The target is a bacterial protein with a HicB-like antitoxin domain. Its binding site runs from a set of strands and their adjoining loops onto a helix, and mixes hydrophobic patches with acidic side chains and exposed backbone.

Target sequence: MQRFAYPVTFAADEVDGGFVVTCRDLPEAITQGDTLEDALEAAEGALEAAIEMRIEDGLEIPLPSKARKGEHLASLPVGSAMKAAVYLAMKEQGLSKSDLARRMDLDEKEARRILDPKHSTKVPTLERALHVLGKRVEVLVV

Starting 64-residue minibinder: DVEDLREALAKFKGSKMSSRDRMLVDAVEEQLEKNDSSEMARLYLRMLIRQVKNGTLKPLAEAQ

Computed backbone of the complex, before any changes:
Amino acid sequence: MQRFAYPVTFAADEVDGGFVVTCRDLPEAITQGDTLEDALEAAEGALEAAIEMRIEDGLEIPLPSKARKGEHLASLPVGSAMKAAVYLAMKEQGLSKSDLARRMDLDEKEARRILDPKHSTKVPTLERALHVLGKRVEVLVV
Amino acid sequence: DVEDLREALAKFKGSKMSSRDRMLVDAVEEQLEKNDSSEMARLYLRMLIRQVKNGTLKPLAEAQ
């Protein structure tokens, strides 16, 4: 089971107020916010950017660690989480974008667009991509 | 790369920074000391640039 909710740490700035956010699984995802709520929202954006950059560069995306005491979970937006799941399934199986295109009966431009971080790929397309990669999606609202 | 990231960090540290911006830059330096591979340095640098562009990191003199 894959969940794209990463544990993050808030470090309070006792001088000027607010928080700096760090993520040990995605160490480049460092950001800040004026309140805990602002910092968590900023963390979600930084995680999304980190995932996008790793996909662009063909790098590994680590799965989220188990949260330790004092850590908080920050979730990827659902569209980005599904793209990350497609990307990871392809790397796990050694499949190219051409392989994905064939399995989905799409041309290569359409398949390439699925993982493009700048493209707002629709949920049914992402679900179908996961299905042809042998994955099932279940939604849990917490 | 690592040299580009270290130059960017030095420019931030040479500028006047808020306490929170200093905490953020220090956190980046800590991560670079743990893993200074060229690939990770690129990610840290691109994230720093993102933070400047979106206003999250606000030095008196903007870094590149």

All structures and binding effects here are model predictions, with no experimental measurement behind them.

The binder's second helix lies across the target's strands and loops, around Asp13, Ile30 and Gln32, while its third helix meets the target's helix around Ala49 and Met53. Every change is made in the binder, and each mutant is compared with its parent, the best design up to that point.

The first mutant combines R20N, M47F and Q51F. On the second helix, Arg20 hydrogen-bonds along the target's strands and pairs with its Asp34. On the third, Met47 sits against target Glu28, Ala46, Ala49, Ala50 and Met53, and Gln51 hydrogen-bonds to target Ile30 and Thr31. Against the parent, this mutant loses on predicted affinity. Phe47 keeps methionine's contacts, but Asn20 gives up the salt bridge and Phe51 the hydrogen bonds, so lost polar contacts are a plausible cause.

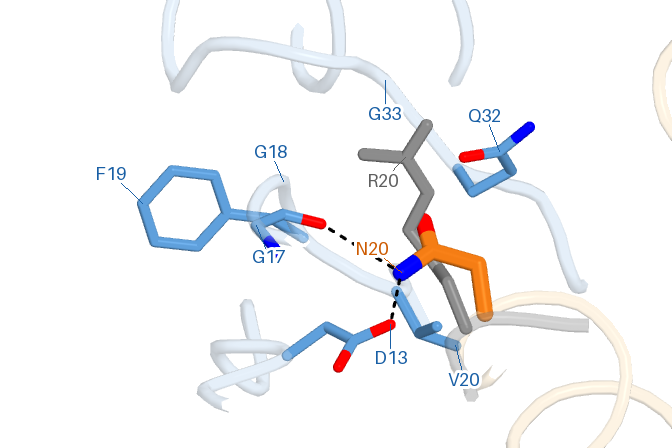
R20N near target Asp13, Gly17 and Gln32, with the old side chain gray, the new one orange and target residues blue. Throughout, dashed lines are the polar contacts of just the one model drawn; some don't hold up in repeat predictions, and the text doesn't count them.

R20T, V28W and Q31W replace the same arginine along with Val28 and Gln31, which rest on target Ile30 and Pro27 respectively. Were the binder to take these on, the expected result would be a loss of binding. Thr20 falls short of target Asp34, Trp28 finds no new partner, and Trp31 makes no lasting contact. The added bulk apparently cannot replace arginine's reach.

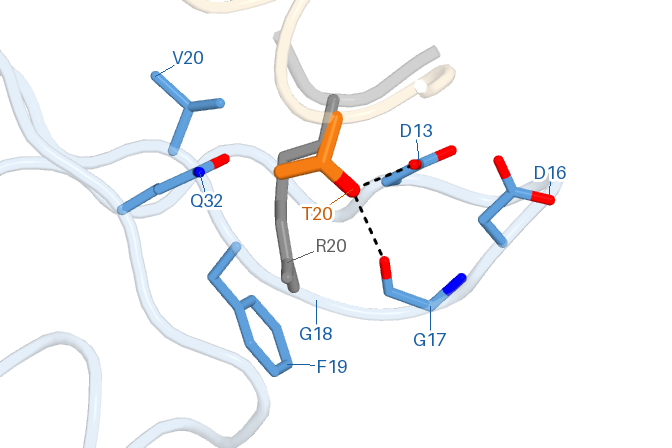
R20T beside target Asp13, Gly17 and Gln32.

D21E lengthens a second-helix aspartate that hydrogen-bonds to target Gln32, and A27L enlarges an alanine lying on target Ile30. The modelled outcome is no real change in binding, so the parent stays. Glu21 loses the bond and Leu27 meets target Pro27 as the binder shifts. New contacts elsewhere may offset the losses.

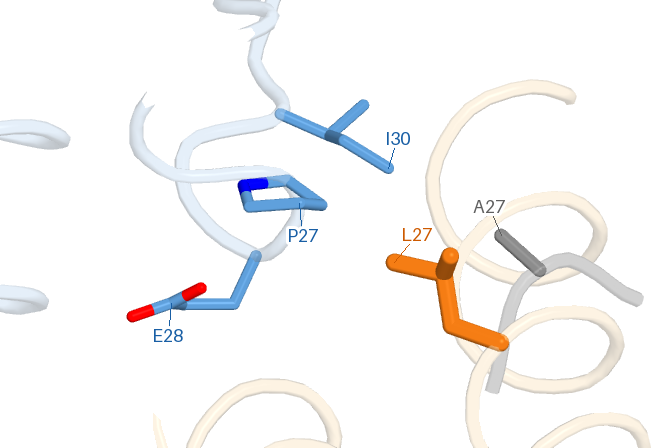
A27L near target Pro27, Glu28 and Ile30, with the old binder overlaid on the new pose.

Next come S18Y, L24F and M47R. Loop residue Ser18 grazes target Asp16, Leu24 covers target Ile30, Thr31 and Gln32, and Met47 occupies the alanine-rich patch. This mutant loses heavily to the parent on predicted affinity. Phe24 no longer reaches target Gln32, while Arg47 bonds to target backbone but leaves the target's Ala50 and Met53. Placing a charge on that largely nonpolar patch is probably costly.

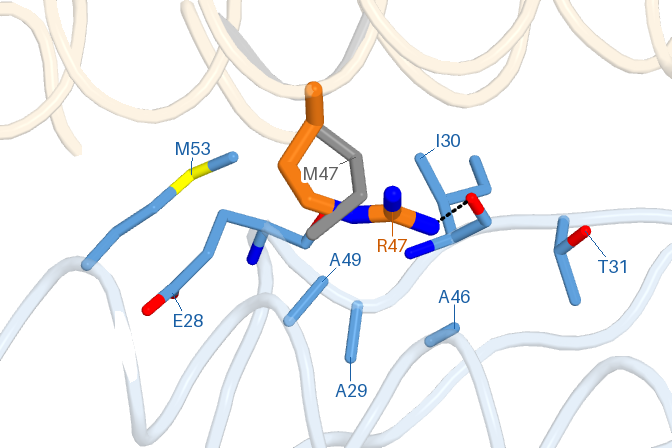
M47R among target Glu28, Ile30, Ala46 and Ala49.

L24G removes the leucine over target Ile30, and R46Q neutralizes a third-helix arginine that touches target Met53 and pairs with target Glu56 and Asp57. Adopting both would be expected to weaken binding. Neither new residue does more than brush the target. Glycine offers no side chain for packing and supports helices poorly, which could explain the loss, though the changes are not separated.

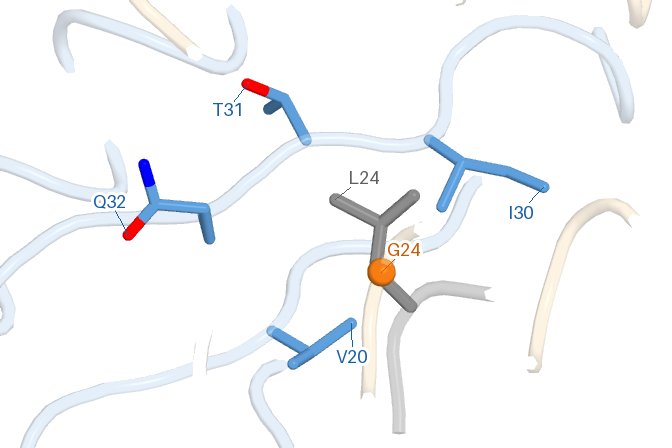
L24G opposite target Ile30, Thr31 and Gln32.

V28M, R46F and M47K alter the valine on target Ile30, the salt-bridging Arg46 and the methionine on the alanine-rich patch. The computed outcome is a loss of binding. Met28 keeps its contact, but Phe46 and Lys47 both disengage and the binder moves. Lysine's charge may be a poor match for the surface methionine covered.

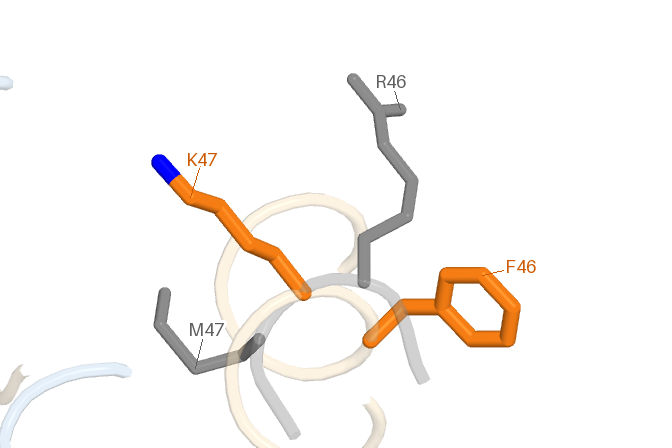
M47K and R46F, with the old binder overlaid on the new pose.

In Q31F, R42E and R46V, the outgoing Gln31 touches target Pro27, Arg42 skims target Asp57, and Arg46 pairs with the acids on the target's helix. The mutant trails the parent on predicted affinity. Phe31 and Val46 retain packing, but Glu42 has no stable contact and Arg20 loses some of its own. Swapping positive charge for negative near an acidic surface may contribute.

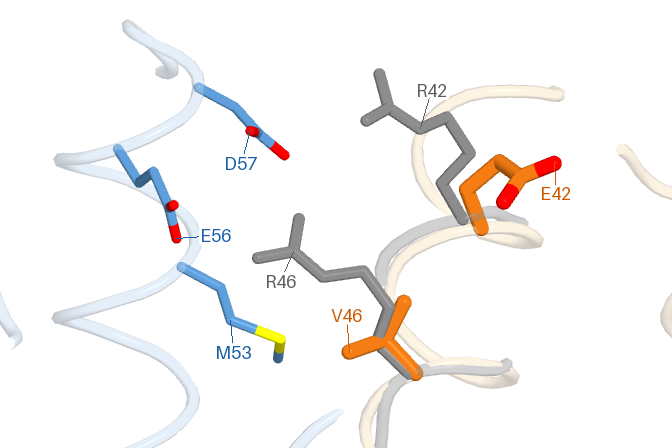
R46V and R42E facing target Met53, Glu56 and Asp57.

A8F, away from the interface, comes with S19R and T56E. Ser19 hydrogen-bonds to target Asp13 and Asp16, while loop residue Thr56 lies against target Gln32 with a backbone hydrogen bond. With these changes, predicted binding would stay about the same. Arg19 pairs with target Asp13 and the binder's Glu56 bonds to target Thr31, but Arg20 and Ala27 lose contacts, perhaps cancelling the benefit.

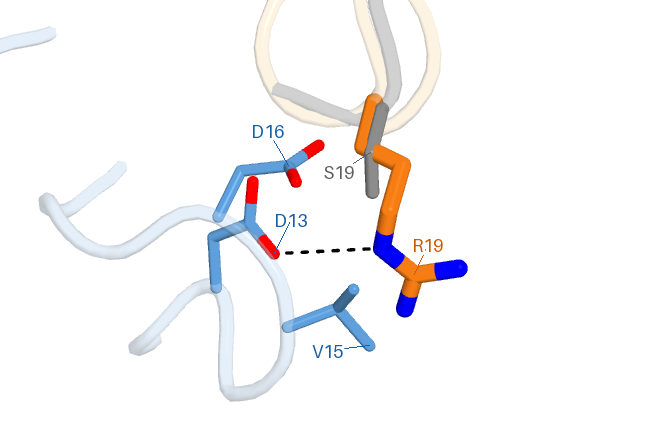
S19R beside target Asp13, Val15 and Asp16.

S37T alters a loop residue that does not touch the target, R46G removes the salt-bridging arginine, and T56I replaces the threonine on target Gln32. The computed outcome is essentially unchanged binding, leaving the starting design as parent. The binder repositions, with Gly46 only grazing target Met53 and Ile56 out of contact. This suggests that Arg46's salt bridges are dispensable, although the movement clouds the comparison.

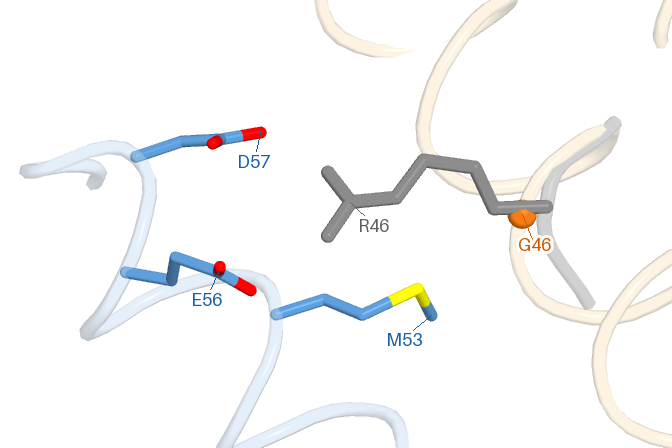
R46G opposite target Met53, Glu56 and Asp57.

S19H and T56I together replace the serine beside target Asp13, Val15 and Asp16 and the threonine on target Gln32. Against the parent, this mutant wins on predicted affinity by a wide margin, and both changes are carried forward. His19 preserves serine's hydrogen bonds and also presses against target Asp13, while Ile56 keeps threonine's contacts. Extra packing without sacrificing hydrogen bonds is a reasonable explanation, but neither change can take sole credit.

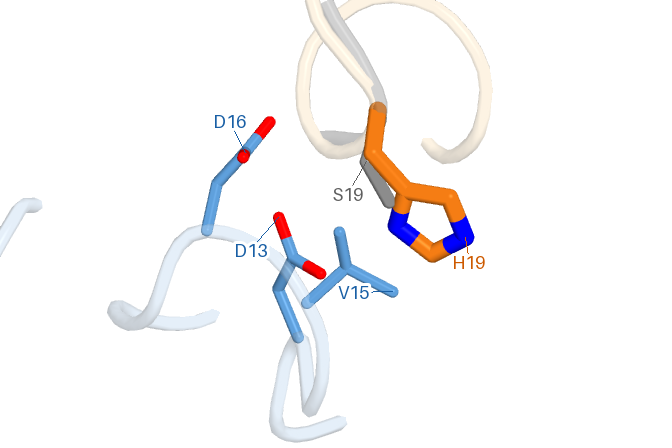
S19H next to target Asp13, Val15 and Asp16.

On this new parent, R20H replaces the arginine spanning the target's strands, and R50V replaces one that bonds to the backbone of target Gly45 and lies on target Ala49. Taking on both would bring a large predicted loss of binding. His20 still bonds to target Asp13 and Gly17 but lacks the salt bridge, and Val50 falls out of contact. Both side chains are probably too short.

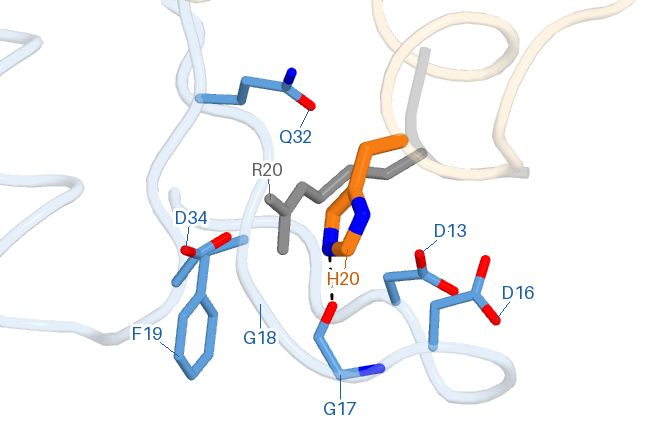
R20H near target Asp13, Gly17, Gln32 and Asp34.

L24T, L43Y and R50H affect the leucine over target Ile30, a third-helix leucine against target Glu28, Met53, Arg54 and Leu59, and the arginine at target Gly45. The modelled outcome is a steep loss of binding. Thr24 gains a hydrogen bond to target Gln32 and Tyr43 to target Asp57, while His50 touches only target Ala49. The new bonds seem not to repay Leu24's lost packing and the bonds given up at positions 20 and 50.

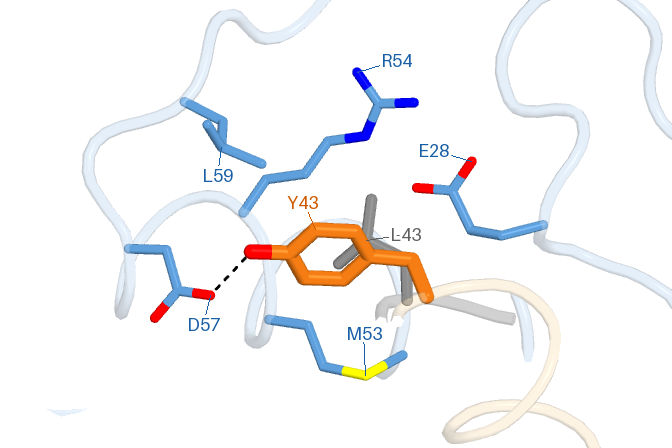
L43Y among target Glu28, Met53, Asp57 and Leu59.

E7K and L9I change first-helix residues with no lasting target contact, and R46G again removes the arginine paired with target Glu56 and Asp57. The mutant beats the parent on predicted affinity, so all three changes are kept. Gly46 merely brushes target Met53, and Lys7 and Ile9 stay off the interface. The contacts do not explain this gain.

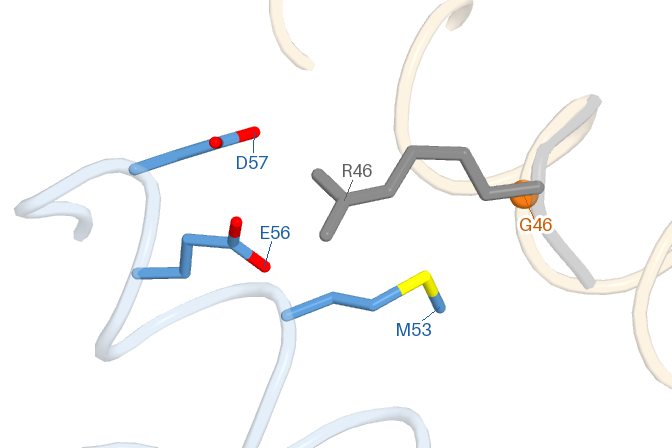
R46G near target Met53, Glu56 and Asp57.

Y44H replaces a third-helix tyrosine on target Pro27 and Glu28, and R50F replaces the arginine at target Gly45 and Ala49. Were the binder to adopt them, computed binding would hardly move, and the parent is retained. His44 keeps only target Glu28. Phe50 lies against both of arginine's partners, so its broad ring may make up for the missing hydrogen bond.

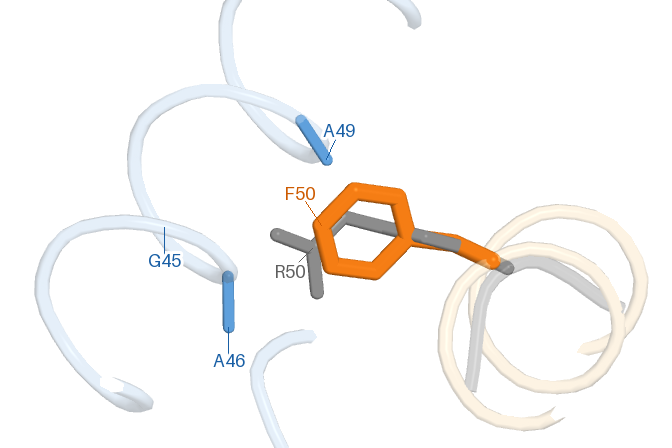
R50F over target Gly45, Ala46 and Ala49.

Of the residues replaced in K13R, D21S and L60I, only Asp21 engages the target, through its hydrogen bond to target Gln32. The predicted outcome is a loss of binding. None of the new residues holds a contact. The missing bond is the likeliest cause, though the other changes could act through the binder's fold.

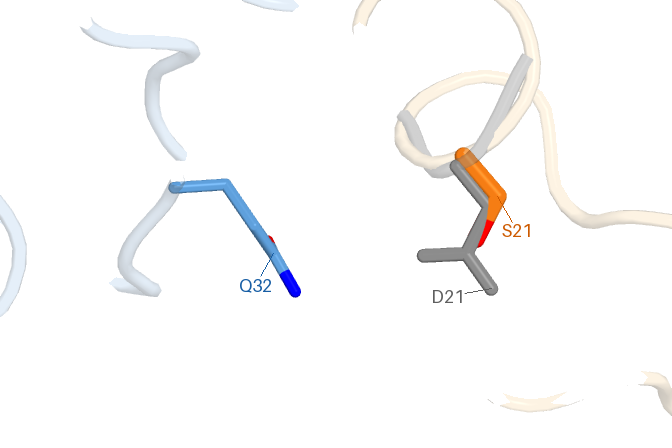
D21S opposite target Gln32.

E33D changes a second-helix residue outside the interface, while Y44H revisits the tyrosine on target Pro27 and Glu28. This mutant ties with the parent on predicted affinity and is not kept. His44 again lets go of target Pro27, suggesting that this particular contact contributes little.

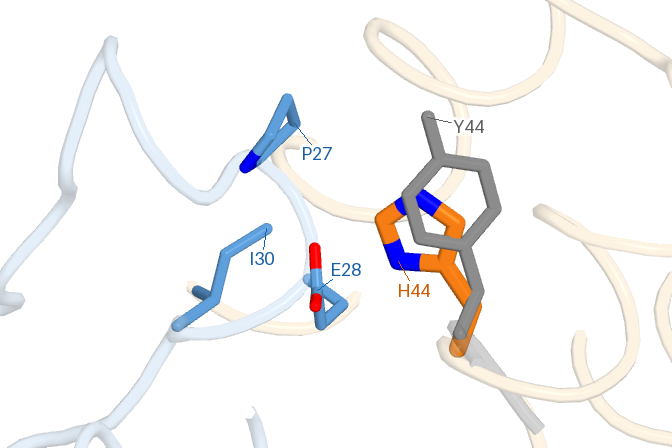
Y44H beside target Pro27, Glu28 and Ile30.

H19Y, D21T and R50N replace residues that hydrogen-bond to target Asp13, Gln32 and Gly45 respectively. Making these changes would be expected to weaken binding sharply. Tyr19 still packs but no longer bonds to target Asp13, and Thr21 and Asn50 scarcely reach their partners. Arg20 and Gln51 shed hydrogen bonds too, which points to a wider breakdown of the polar network.

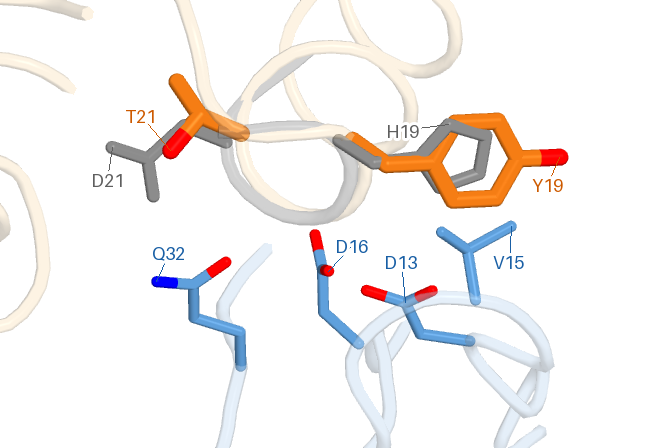
H19Y and D21T near target Asp13, Val15, Asp16 and Gln32.

A27W and Q31L change the alanine on target Ile30 and the glutamine on target Pro27. The computed outcome is a large loss of binding. Both positions keep their partners, and Trp27 adds a bond to the backbone of target Pro27, but the binder's Met23, Val28 and Tyr44 all lose contacts. The bulky indole may wedge the surfaces apart.

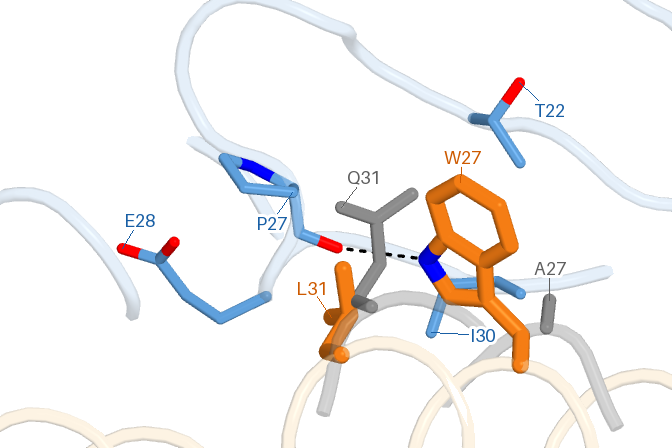
A27W and Q31L facing target Thr22, Pro27, Glu28 and Ile30.

D21E lengthens the aspartate bonded to target Gln32, and M47L puts a branched side chain in place of the methionine on the alanine-rich patch. The mutant falls far behind the parent on predicted affinity. Glu21 disengages, and Leu47 touches only target Ile30. Since D21E was tolerated earlier, albeit in a shifted pose with A27L, the vacated patch is the stronger suspect.

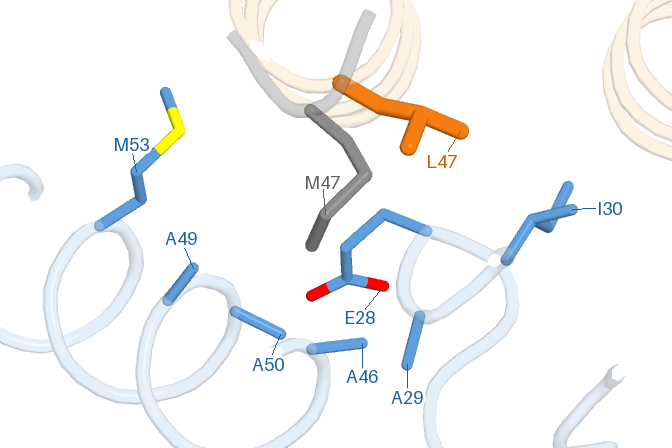
M47L near target Ile30, Ala46, Ala49, Ala50 and Met53.

The best design overall carries E7K, L9I, S19H, R46G and T56I. It is predicted to bind far better than the starting design, and its interface is modelled with confidence.

Final sequence: DVEDLRKAIAKFKGSKMSHRDRMLVDAVEEQLEKNDSSEMARLYLGMLIRQVKNGILKPLAEAQ

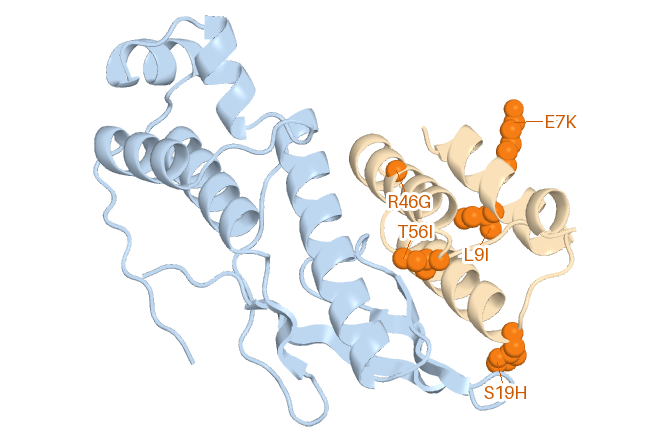
The final complex, with the target pale blue, the binder pale orange and side chains that differ from the start as orange spheres.

Because the changes came in groups, advice on single positions is inference. Along the target's strands, the predictions favor Arg20 for its reach to target Asp34, Asp21 for its bond to target Gln32, and Leu24 for covering target Ile30. The largest predicted gain comes from pairing His19 with Ile56. Toward the target's helix, they favor flexible, nonpolar Met47 on the alanine-rich patch, flanked by Leu43 and hydrogen-bonding Gln51, with arginine or phenylalanine at 50 to span target Gly45 and Ala49. Position 44 accepts histidine, and position 46 needs no salt bridge. The predictions argue against shortening Arg20, putting charge or branching at 47, crowding position 27 with tryptophan, or trading established packing for an extra hydrogen bond.